The starting design is a nanobody directed at Mycoredoxin 1 from Actinomycetes, and it sits on a patch of target loops and an adjoining helix.

Target: MSNEQHVTIYAADWCPFCQRLRKALDRTETPYALVDVEADEQASEWVKSVNNGDRIVPTVKYSDGTTATNPAASEVRRKLEELQG

Starting design: QVQLVESGGRLVQTGGSLRLSCAASGDTLRIVNMGWFRQAPGKEREFVAAIEWYGGTTYYADSVAGRFTISRDNAKNTVALQMNSLKPEDTAIYYCAAMLLAGNAASYPYWGQGTQVTVSS

Here is the predicted structure of the unmutated complex.
Amino acid sequence: MSNEQHVTIYAADWCPFCQRLRKALDRTETPYALVDVEADEQASEWVKSVNNGDRIVPTVKYSDGTTATNPAASEVRRKLEELQG
Amino acid sequence: QVQLVESGGRLVQTGGSLRLSCAASGDTLRIVNMGWFRQAPGKEREFVAAIEWYGGTTYYADSVAGRFTISRDNAKNTVALQMNSLKPEDTAIYYCAAMLLAGNAASYPYWGQGTQVTVSS
């Protein structure tokens, strides 16, 4: 199904690390969903829960339930390949 | 940790100009980005402008683009917001905000106490 999403990036628009990761993934046409933690209180609380209480961006959630804090774009691509098969 | 202190808010007339300043102290070597938010009575806090501490890339909300300019002075650990062509709808408490380095990512927000800007018609 085209709505299956393997990579979700929790981010803020004014965060330079978030922009860097997104641009790198966009350059290689790597698919991801984007969640703005400033616009979504539940997402903000989830981000804190996986970062020892701190709202840390970017935080990536994968479809297998694992997370990564500001991973390199190459790391995201490798993980996506694993998740796709 | 970082402490942020805003200054410069006051009453000005429509069409006027005002410069806000925010001084950072404490753990300033970890600053990644600084910016300004505002909250008008009865409204949610909204983004105004931000600047990357290293590299100087700026971000502006559509409502202030072309009228406001954010700048930084890394030596003094300050950011400034030059506000021109002020309108009554710019009336708000303006808050300085920071993102700090956490490992290889950013932890935020760190807030100042706010400074009141009132634009009279």
């Amino acid at each position: 199904m085209s709505n299956e999403q393997h990579v979700t990036i929790y981010a803020a628009d004014w965060c330079p690390f978030c922009q860097r990761l997104r641009k790198a993934l966009d350059r290689t046409e790597t698919p991801y969903a984007l969640v703005d933690v400033e616009a979504d209180e539940q997402a903000s609380e989830w981000v804190k829960s996986v970062n020892n209480g701190d709202r840390i961006v970017p935080t990536v959630k994968y479809s297998d339930g694992t997370t990564a804090t500001n991973p390199a774009a190459s790391e995201v691509r490798r993980k996506l390949e694993e998740l796709q098969g | 940790q970082v402490q942020l202190v805003e200054s410069g808010g006051r009453l000005v007339q429509t069409g006027g100009s005002l410069r806000l300043s925010c001084a950072a102290s404490g753990d300033t070597l970890r600053i990644v980005n600084m910016g300004w938010f505002r909250q008008a009575p009865g409204k949610e806090r909204e983004f105004v402008a931000a600047i990357e501490w290293y590299g100087g890339t700026t971000y502006y909300a559509d409502s202030v683009a072309g009228r406001f300019t954010i700048s930084r002075d890394n030596a003094k650990n300050t950011v400034a917001l030059q506000m021109n062509s002020l309108k009554p709808e710019d009336t708000a408490i303006y808050y300085c905000a920071a993102m700090l380095l956490a490992g290889n990512a950013a932890s935020y927000p760190y807030w100042g106490q706010g400074t009141q800007v009132t634009v009279s018609s």

Residues are numbered sequentially along each chain, without an antibody numbering scheme. The binder surrounds the target's W14 with N33, F37, F47, A50, M99 and Y108, while V32, L101 and A106 lie against the target's F17. In CDR3, the binder's A106 and Y108 pair backbone to backbone with the target's V57 and R55, and N104 hydrogen-bonds to the target's N70. All structures and outcomes here are computed rather than measured, so real binding may differ.

## Variant 1

What happens with A105G and P109L, both in CDR3?

Result: The modelled interaction gets weaker. G105 gains a backbone hydrogen bond to the target's N70, and L109 reaches the target's W14. However, the binder's N104 loses its packing and a hydrogen bond at N70, and Y108 leaves the target's A12, which may outweigh the gains.

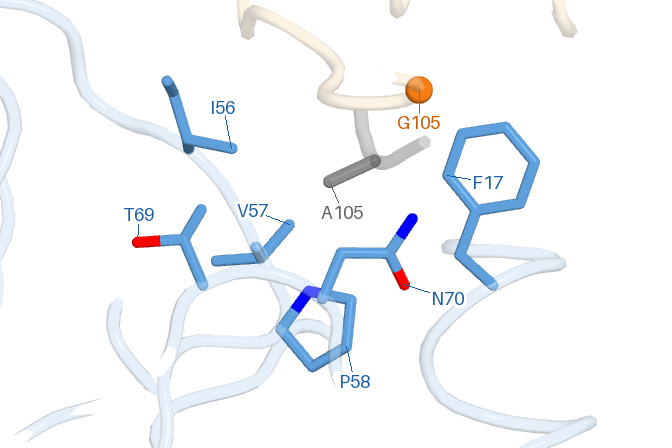
A105G near the target's F17, V57 and N70, with the old side chain gray, the new one orange and target residues blue. Here and below, any dashes link polar atoms that lie close in one sampled model; the description keeps to bonds found in a majority of the models.

## Variant 2

How do the CDR3 mutations N104S, S107N and Y108F fare?

Result: The variant scores far below the working design. F108 lacks the hydroxyl that bonded to the target's E38, and of tyrosine's many partners it keeps only R55. S104 retains just a backbone bond to the target's N70. New packing by N107 on the target's D54 apparently cannot compensate.

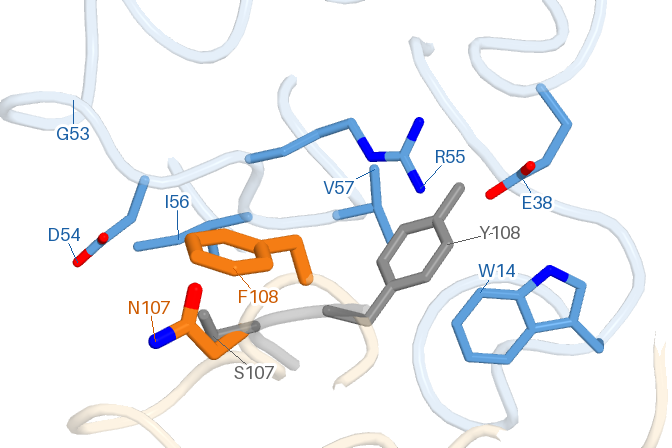
Y108F and S107N beside the target's W14, E38, D54 and R55.

## Variant 3

What follows from N33R in CDR1 and A97V in CDR3?

Result: The pair is predicted to be severely damaging, and no reliable pose emerges. The binder's N33 bonded to the backbone of the target's W14, which A97 grazed. Larger side chains may crowd that tryptophan.

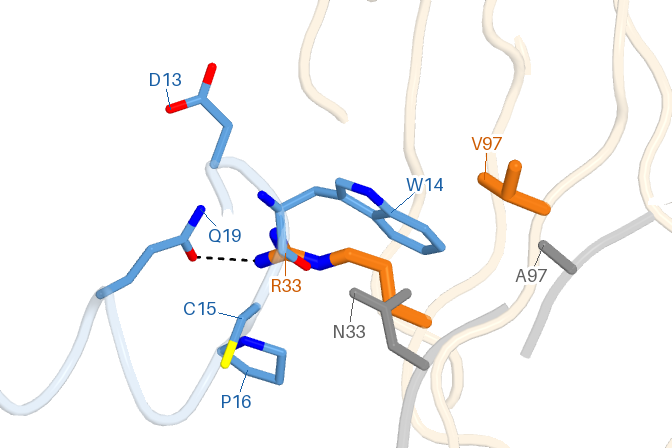
N33R and A97V around the target's W14, C15 and P16.

## Variant 4

What do G35L in CDR1 and A106K in CDR3 do?

Result: The modelled interaction gets much weaker, leaving the binder's placement uncertain. Its G35 bordered the target's W14, and A106 lay against F17 while pairing with V57. Either site may lack room for a long side chain.

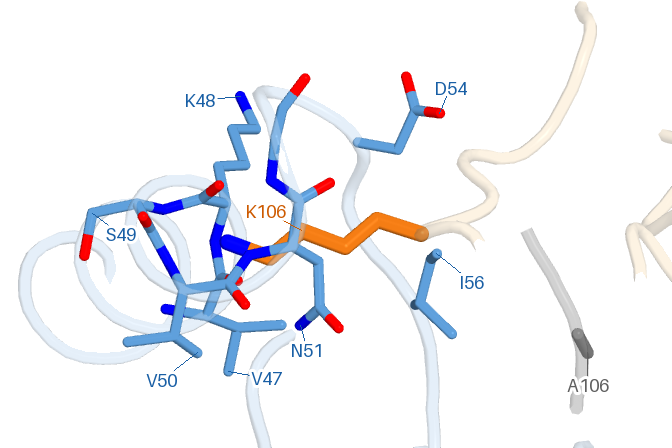
A106K overlaid on the earlier pose, near the target's N51, D54 and I56.

## Variant 5

How does E52D in CDR2 combine with A105L and A106P in CDR3?

Result: This variant scores far lower and has no dependable pose. The binder's E52 rested on the target's P16, while A105 made only glancing contacts. Proline has no backbone NH, so P106 could disrupt the pairing with the target's V57.

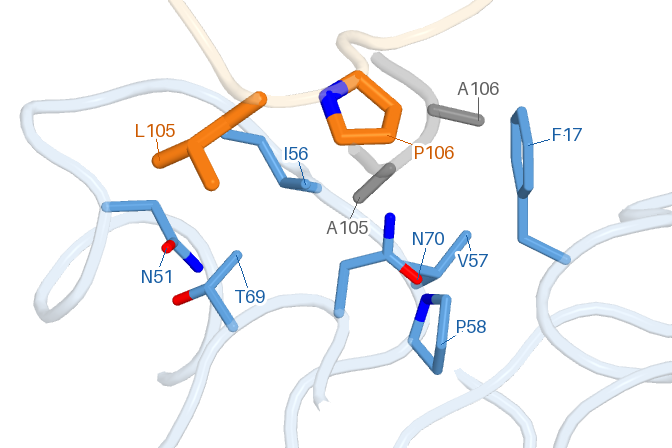
A106P and A105L near the target's F17, V57 and N70.

## Variant 6

What comes of A106E and Y108F in CDR3?

Result: They are predicted to be highly damaging, with no trustworthy pose. E106 puts a charge where alanine met the target's nonpolar F17, and F108 cannot hydrogen-bond to the target's E38 as tyrosine did. Both could contribute.

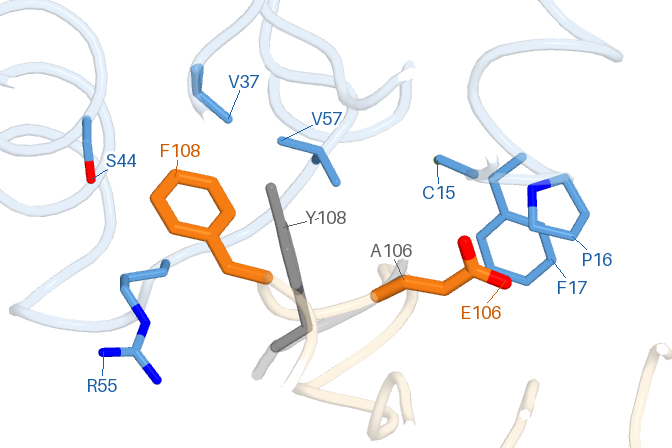
Y108F and A106E with the target's F17, R55 and V57.

## Variant 7

What about N33V in CDR1 with M99F and N104Q in CDR3?

Result: The modelled interaction weakens sharply, and the pose is unresolved. V33 gives up the side chain that bonded to the target's W14, a rigid ring replaces flexible M99 against W14 and C15, and Q104 lengthens the partner of the target's N70. Their effects cannot be separated.

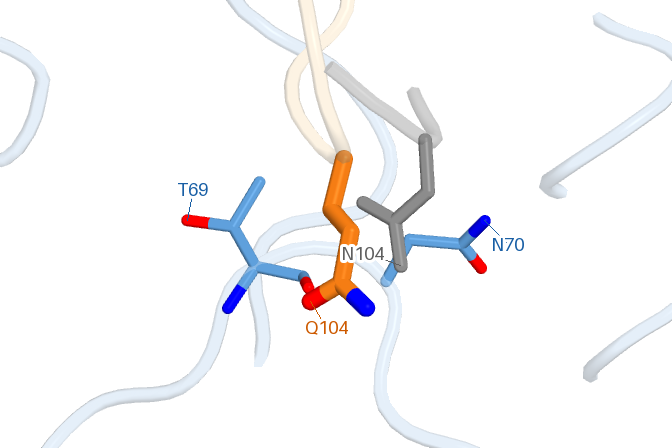
N104Q overlaid on the earlier pose, beside the target's T69 and N70.

## Variant 8

How does the binder respond to A50S in CDR2 and S107A in CDR3?

Result: The variant scores above the working design and replaces it. S50 eases away from the target's W14, while the binder's A97 now packs against it. A107, like the serine before it, only brushes the target's R55 and I56. These small changes do not clearly explain the gain.

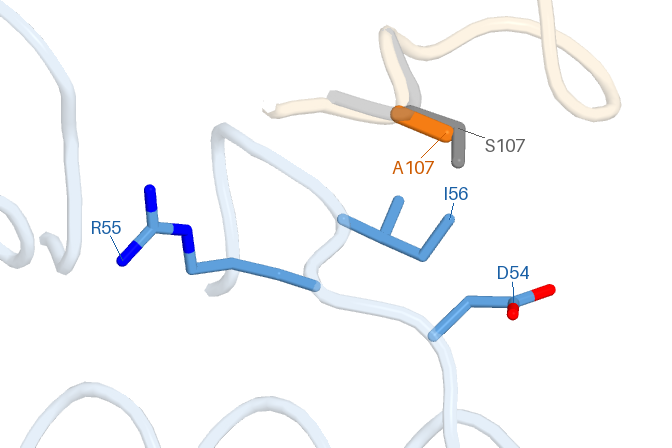
S107A beside the target's D54, R55 and I56.

## Variant 9

What happens when CDR3 takes A102Y, Y108A and P109L?

Result: The modelled interaction gets stronger, and all three mutations are carried forward. Y102 packs on the target's I56. A108 gives up tyrosine's extensive contacts, but the pose shifts and L109 takes over the backbone pairing with the target's R55, also packing on R55 and V57.

The binder's S50 returns to the target's W14, and framework F37 and E44 meet the target's E38 and A39. V32 loses the target's P16 and F17, and N33 its bond to W14. P109L also appeared in variant 1, so its value may depend on the room left by removing Y108.

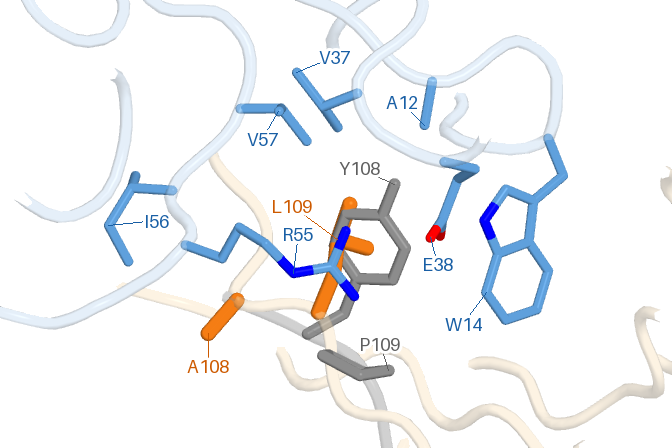
Y108A and P109L near the target's W14, E38, R55 and V57.

## Variant 10

What is the effect of V32I in CDR1 with N104D and A105G in CDR3?

Result: The set is predicted to be advantageous and joins the working design. I32 reaches the target's F17, which valine had lost, plausibly through its extra carbon. G105 gives up packing on F17 but keeps the backbone bond to the target's N70. D104 has no persistent contact, and no single mutation can claim the gain.

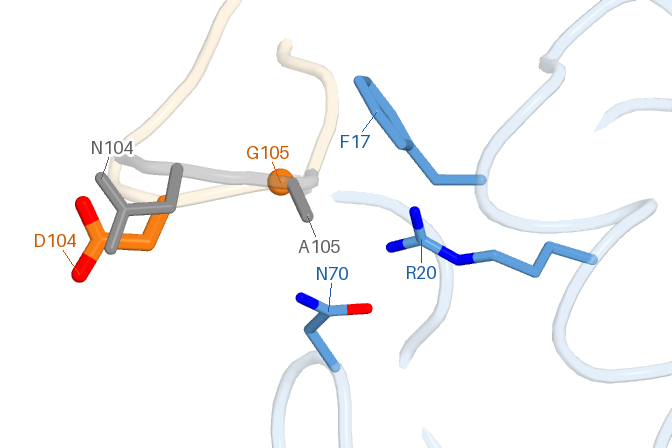
A105G and N104D near the target's F17, R20 and N70.

## Variant 11

What if S50A in CDR2 and G105A in CDR3 restore the original alanines?

Result: The variant scores below the working design. A50 packs on the target's W14 as serine did, and A105 adds contact with F17 while keeping the N70 bond. The contacts do not account for the drop.

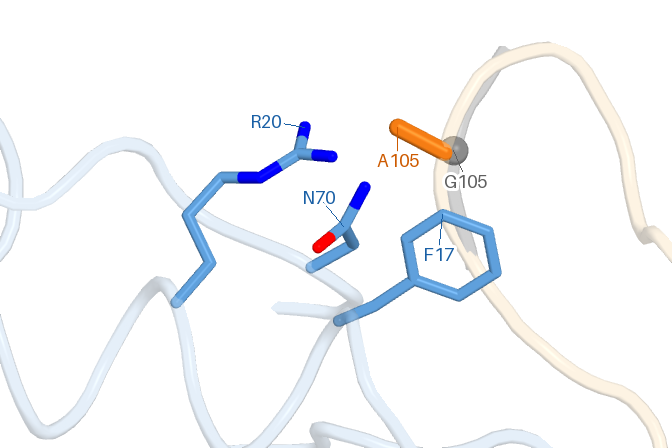
G105A beside the target's F17, R20 and N70.

## Variant 12

How does S50F in CDR2 fare with A97Y and L109D in CDR3?

Result: The modelled interaction gets far weaker, with no credible pose. Aromatic rings replace small residues that already touched the target's W14, probably crowding it. D109 also brings a charge to where leucine covered the target's V57.

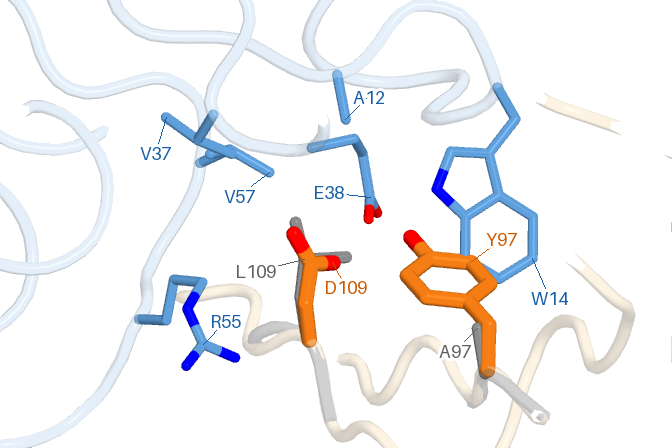
L109D and A97Y overlaid on the earlier pose, near the target's W14, R55 and V57.

## Variant 13

What do N33P in CDR1 and A107F and A108W in CDR3 bring?

Result: They are predicted to be very damaging, and the binder cannot be placed reliably. In the shifted pose, its A107 lies against the target's F17 and pairs with V57, so bulky rings at 107 and 108 may obstruct that close approach. Proline could also distort CDR1 where N33 met the target's W14.

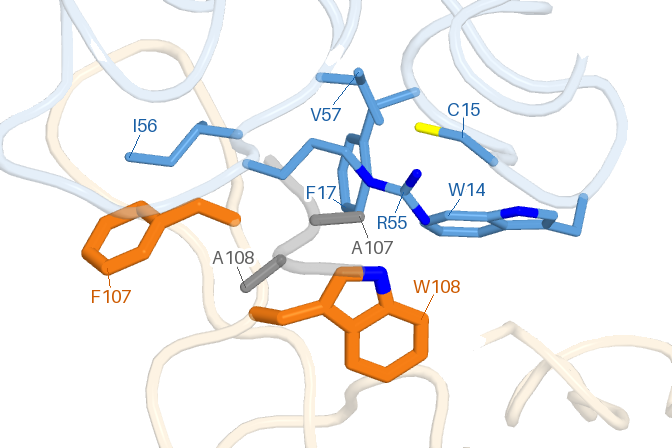
A107F and A108W by the target's F17, R55, I56 and V57.

## Variant 14

What follows from S50K in CDR2 with A106D and L109V in CDR3?

Result: The variant scores far below the working design. It adopts a different pose, with K50 trading the target's W14 for a salt bridge to D54. D106 loses alanine's contact with the target's N70, and V109 loses leucine's hold on R55 and V57. The salt bridge seems a poor substitute.

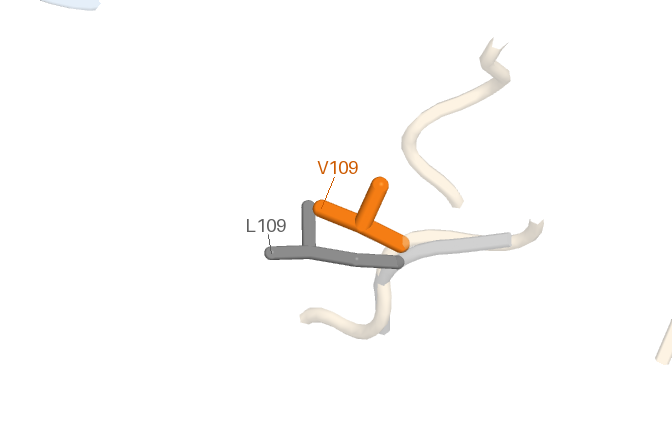
L109V with the old binder overlaid on the new pose and no target residue close enough to draw.

## Variant 15

How do G105S, L109I and Y110D in CDR3 perform?

Result: The modelled interaction gets much weaker. S105 adds packing on the target's F17 and another bond to N70. I109 keeps the backbone bonds to the target's R55, though its packing moves from R55 to W14. D110 still only grazes R55. The contacts leave so large a loss unexplained.

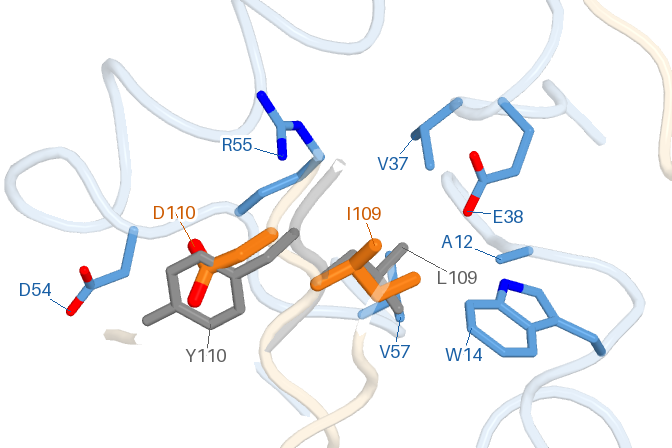
L109I and Y110D near the target's W14, D54, R55 and V57.

## Variant 16

What happens with E52D in CDR2 plus Y102R and G105A in CDR3?

Result: The combination is predicted to be strongly damaging. Residue 52 has no lasting target contact either way, R102 still packs on the target's I56, and A105 again adds F17. Arginine may suit nonpolar I56 less well than tyrosine, but the contacts give no clear cause.

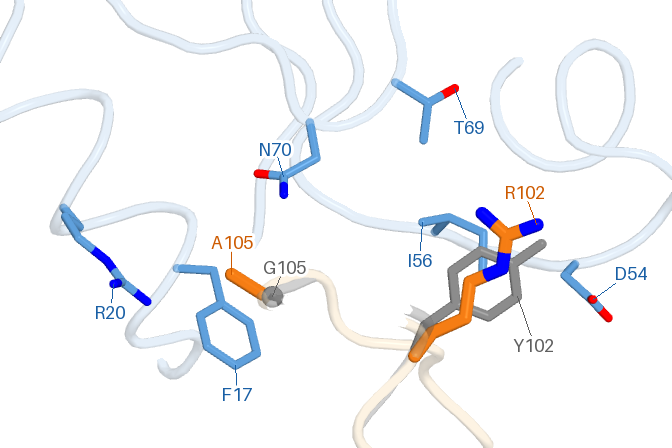
G105A and Y102R near the target's F17, I56 and N70.

## Variant 17

What comes of N33D, S50L and Y110K, one in each CDR?

Result: The variant scores far lower, and its pose is uncertain. The binder's N33 and S50 both touched the target's W14, which may resist the added charge or bulk. K110 brings a positive charge to a position near the target's D54 and R55.

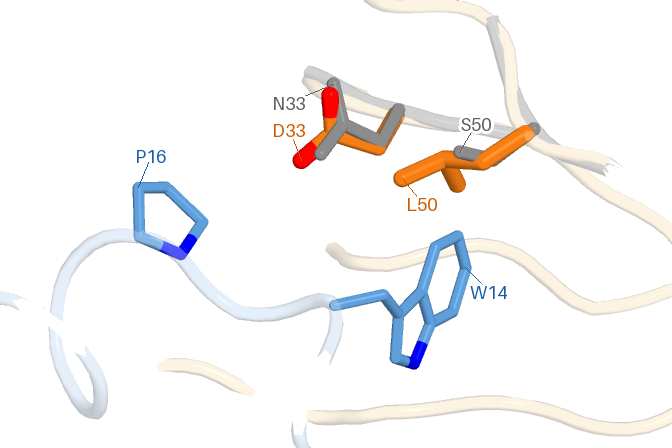
N33D and S50L overlaid on the earlier pose, beside the target's W14 and P16.

## Variant 18

How does CDR3 respond to M99V, L101Q and L109A?

Result: The modelled interaction weakens greatly, with no convincing pose. M99 covered the target's W14, C15 and P16, L101 covered F17, and L109 covered R55 and V57. Shorter or more polar replacements probably strip away needed hydrophobic packing.

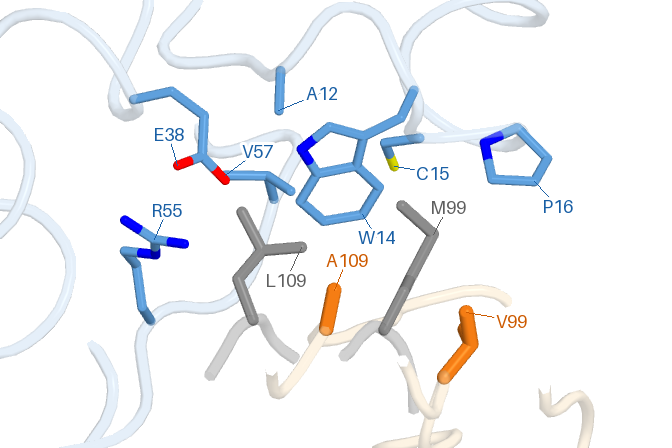
L109A and M99V near the target's W14, C15, P16 and V57.

## Variant 19

What is the effect of M34S in CDR1 with A97M and M99W in CDR3?

Result: The set is predicted to be severely damaging and yields no reliable pose. M97 and W99 enlarge side chains already resting on the target's W14 and may overfill that space. The binder's M34 hardly met the target, so serine there might instead disturb the nanobody's core.

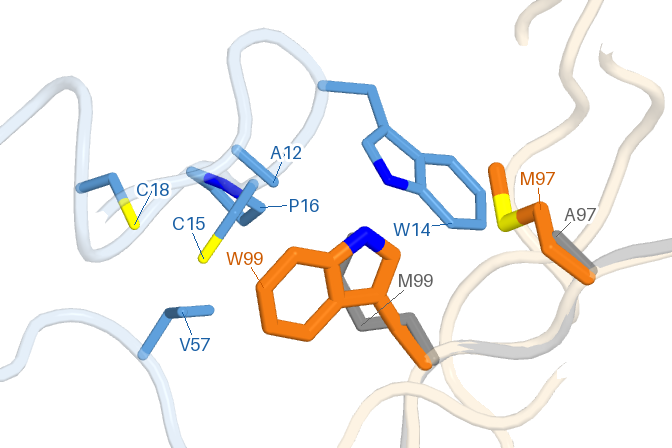
M99W and A97M overlaid on the earlier pose, around the target's W14, C15 and P16.

## What the target favors

The best design is variant 10, which carries V32I, A50S, A102Y, N104D, A105G, S107A, Y108A and P109L. It scores far above the starting design, and its interface is predicted with confidence.

Final design: QVQLVESGGRLVQTGGSLRLSCAASGDTLRIINMGWFRQAPGKEREFVASIEWYGGTTYYADSVAGRFTISRDNAKNTVALQMNSLKPEDTAIYYCAAMLLYGDGAAALYWGQGTQVTVSS

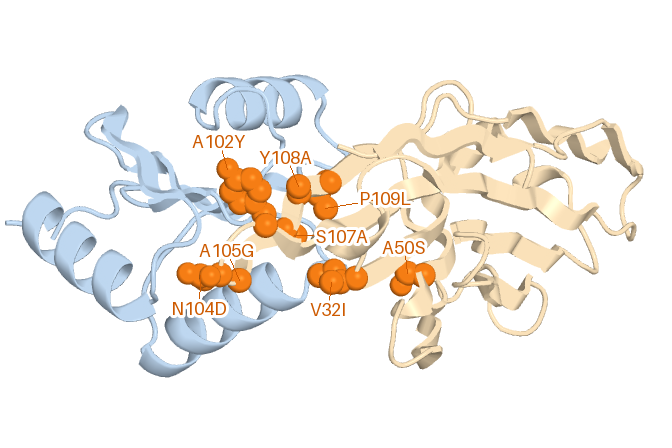
The whole final complex, with the target pale blue, the binder pale orange and side chains that differ from the start as orange spheres.

The predictions favor enclosing the target's W14 with small residues at binder positions 50 and 97, alongside N33, F37 and flexible M99. They favor aliphatic I32 and L101 against the target's F17, and tyrosine at 102 against its I56.

CDR3 is favored when it lies close enough for backbone hydrogen bonds: G105 to the target's N70, A107 to V57 and L109 to R55, with small alanines at 106 and 108. The binder's framework completes the site, with W111 bonding to the target's E38 and Q1 to D54.

Because mutations came in groups, these preferences are inferences. The predictions argue against added bulk or charge around the target's W14, large or charged residues at binder positions 106 and 107, and trimming M99 or L109. Extra contacts alone do not guarantee a stronger modelled interaction.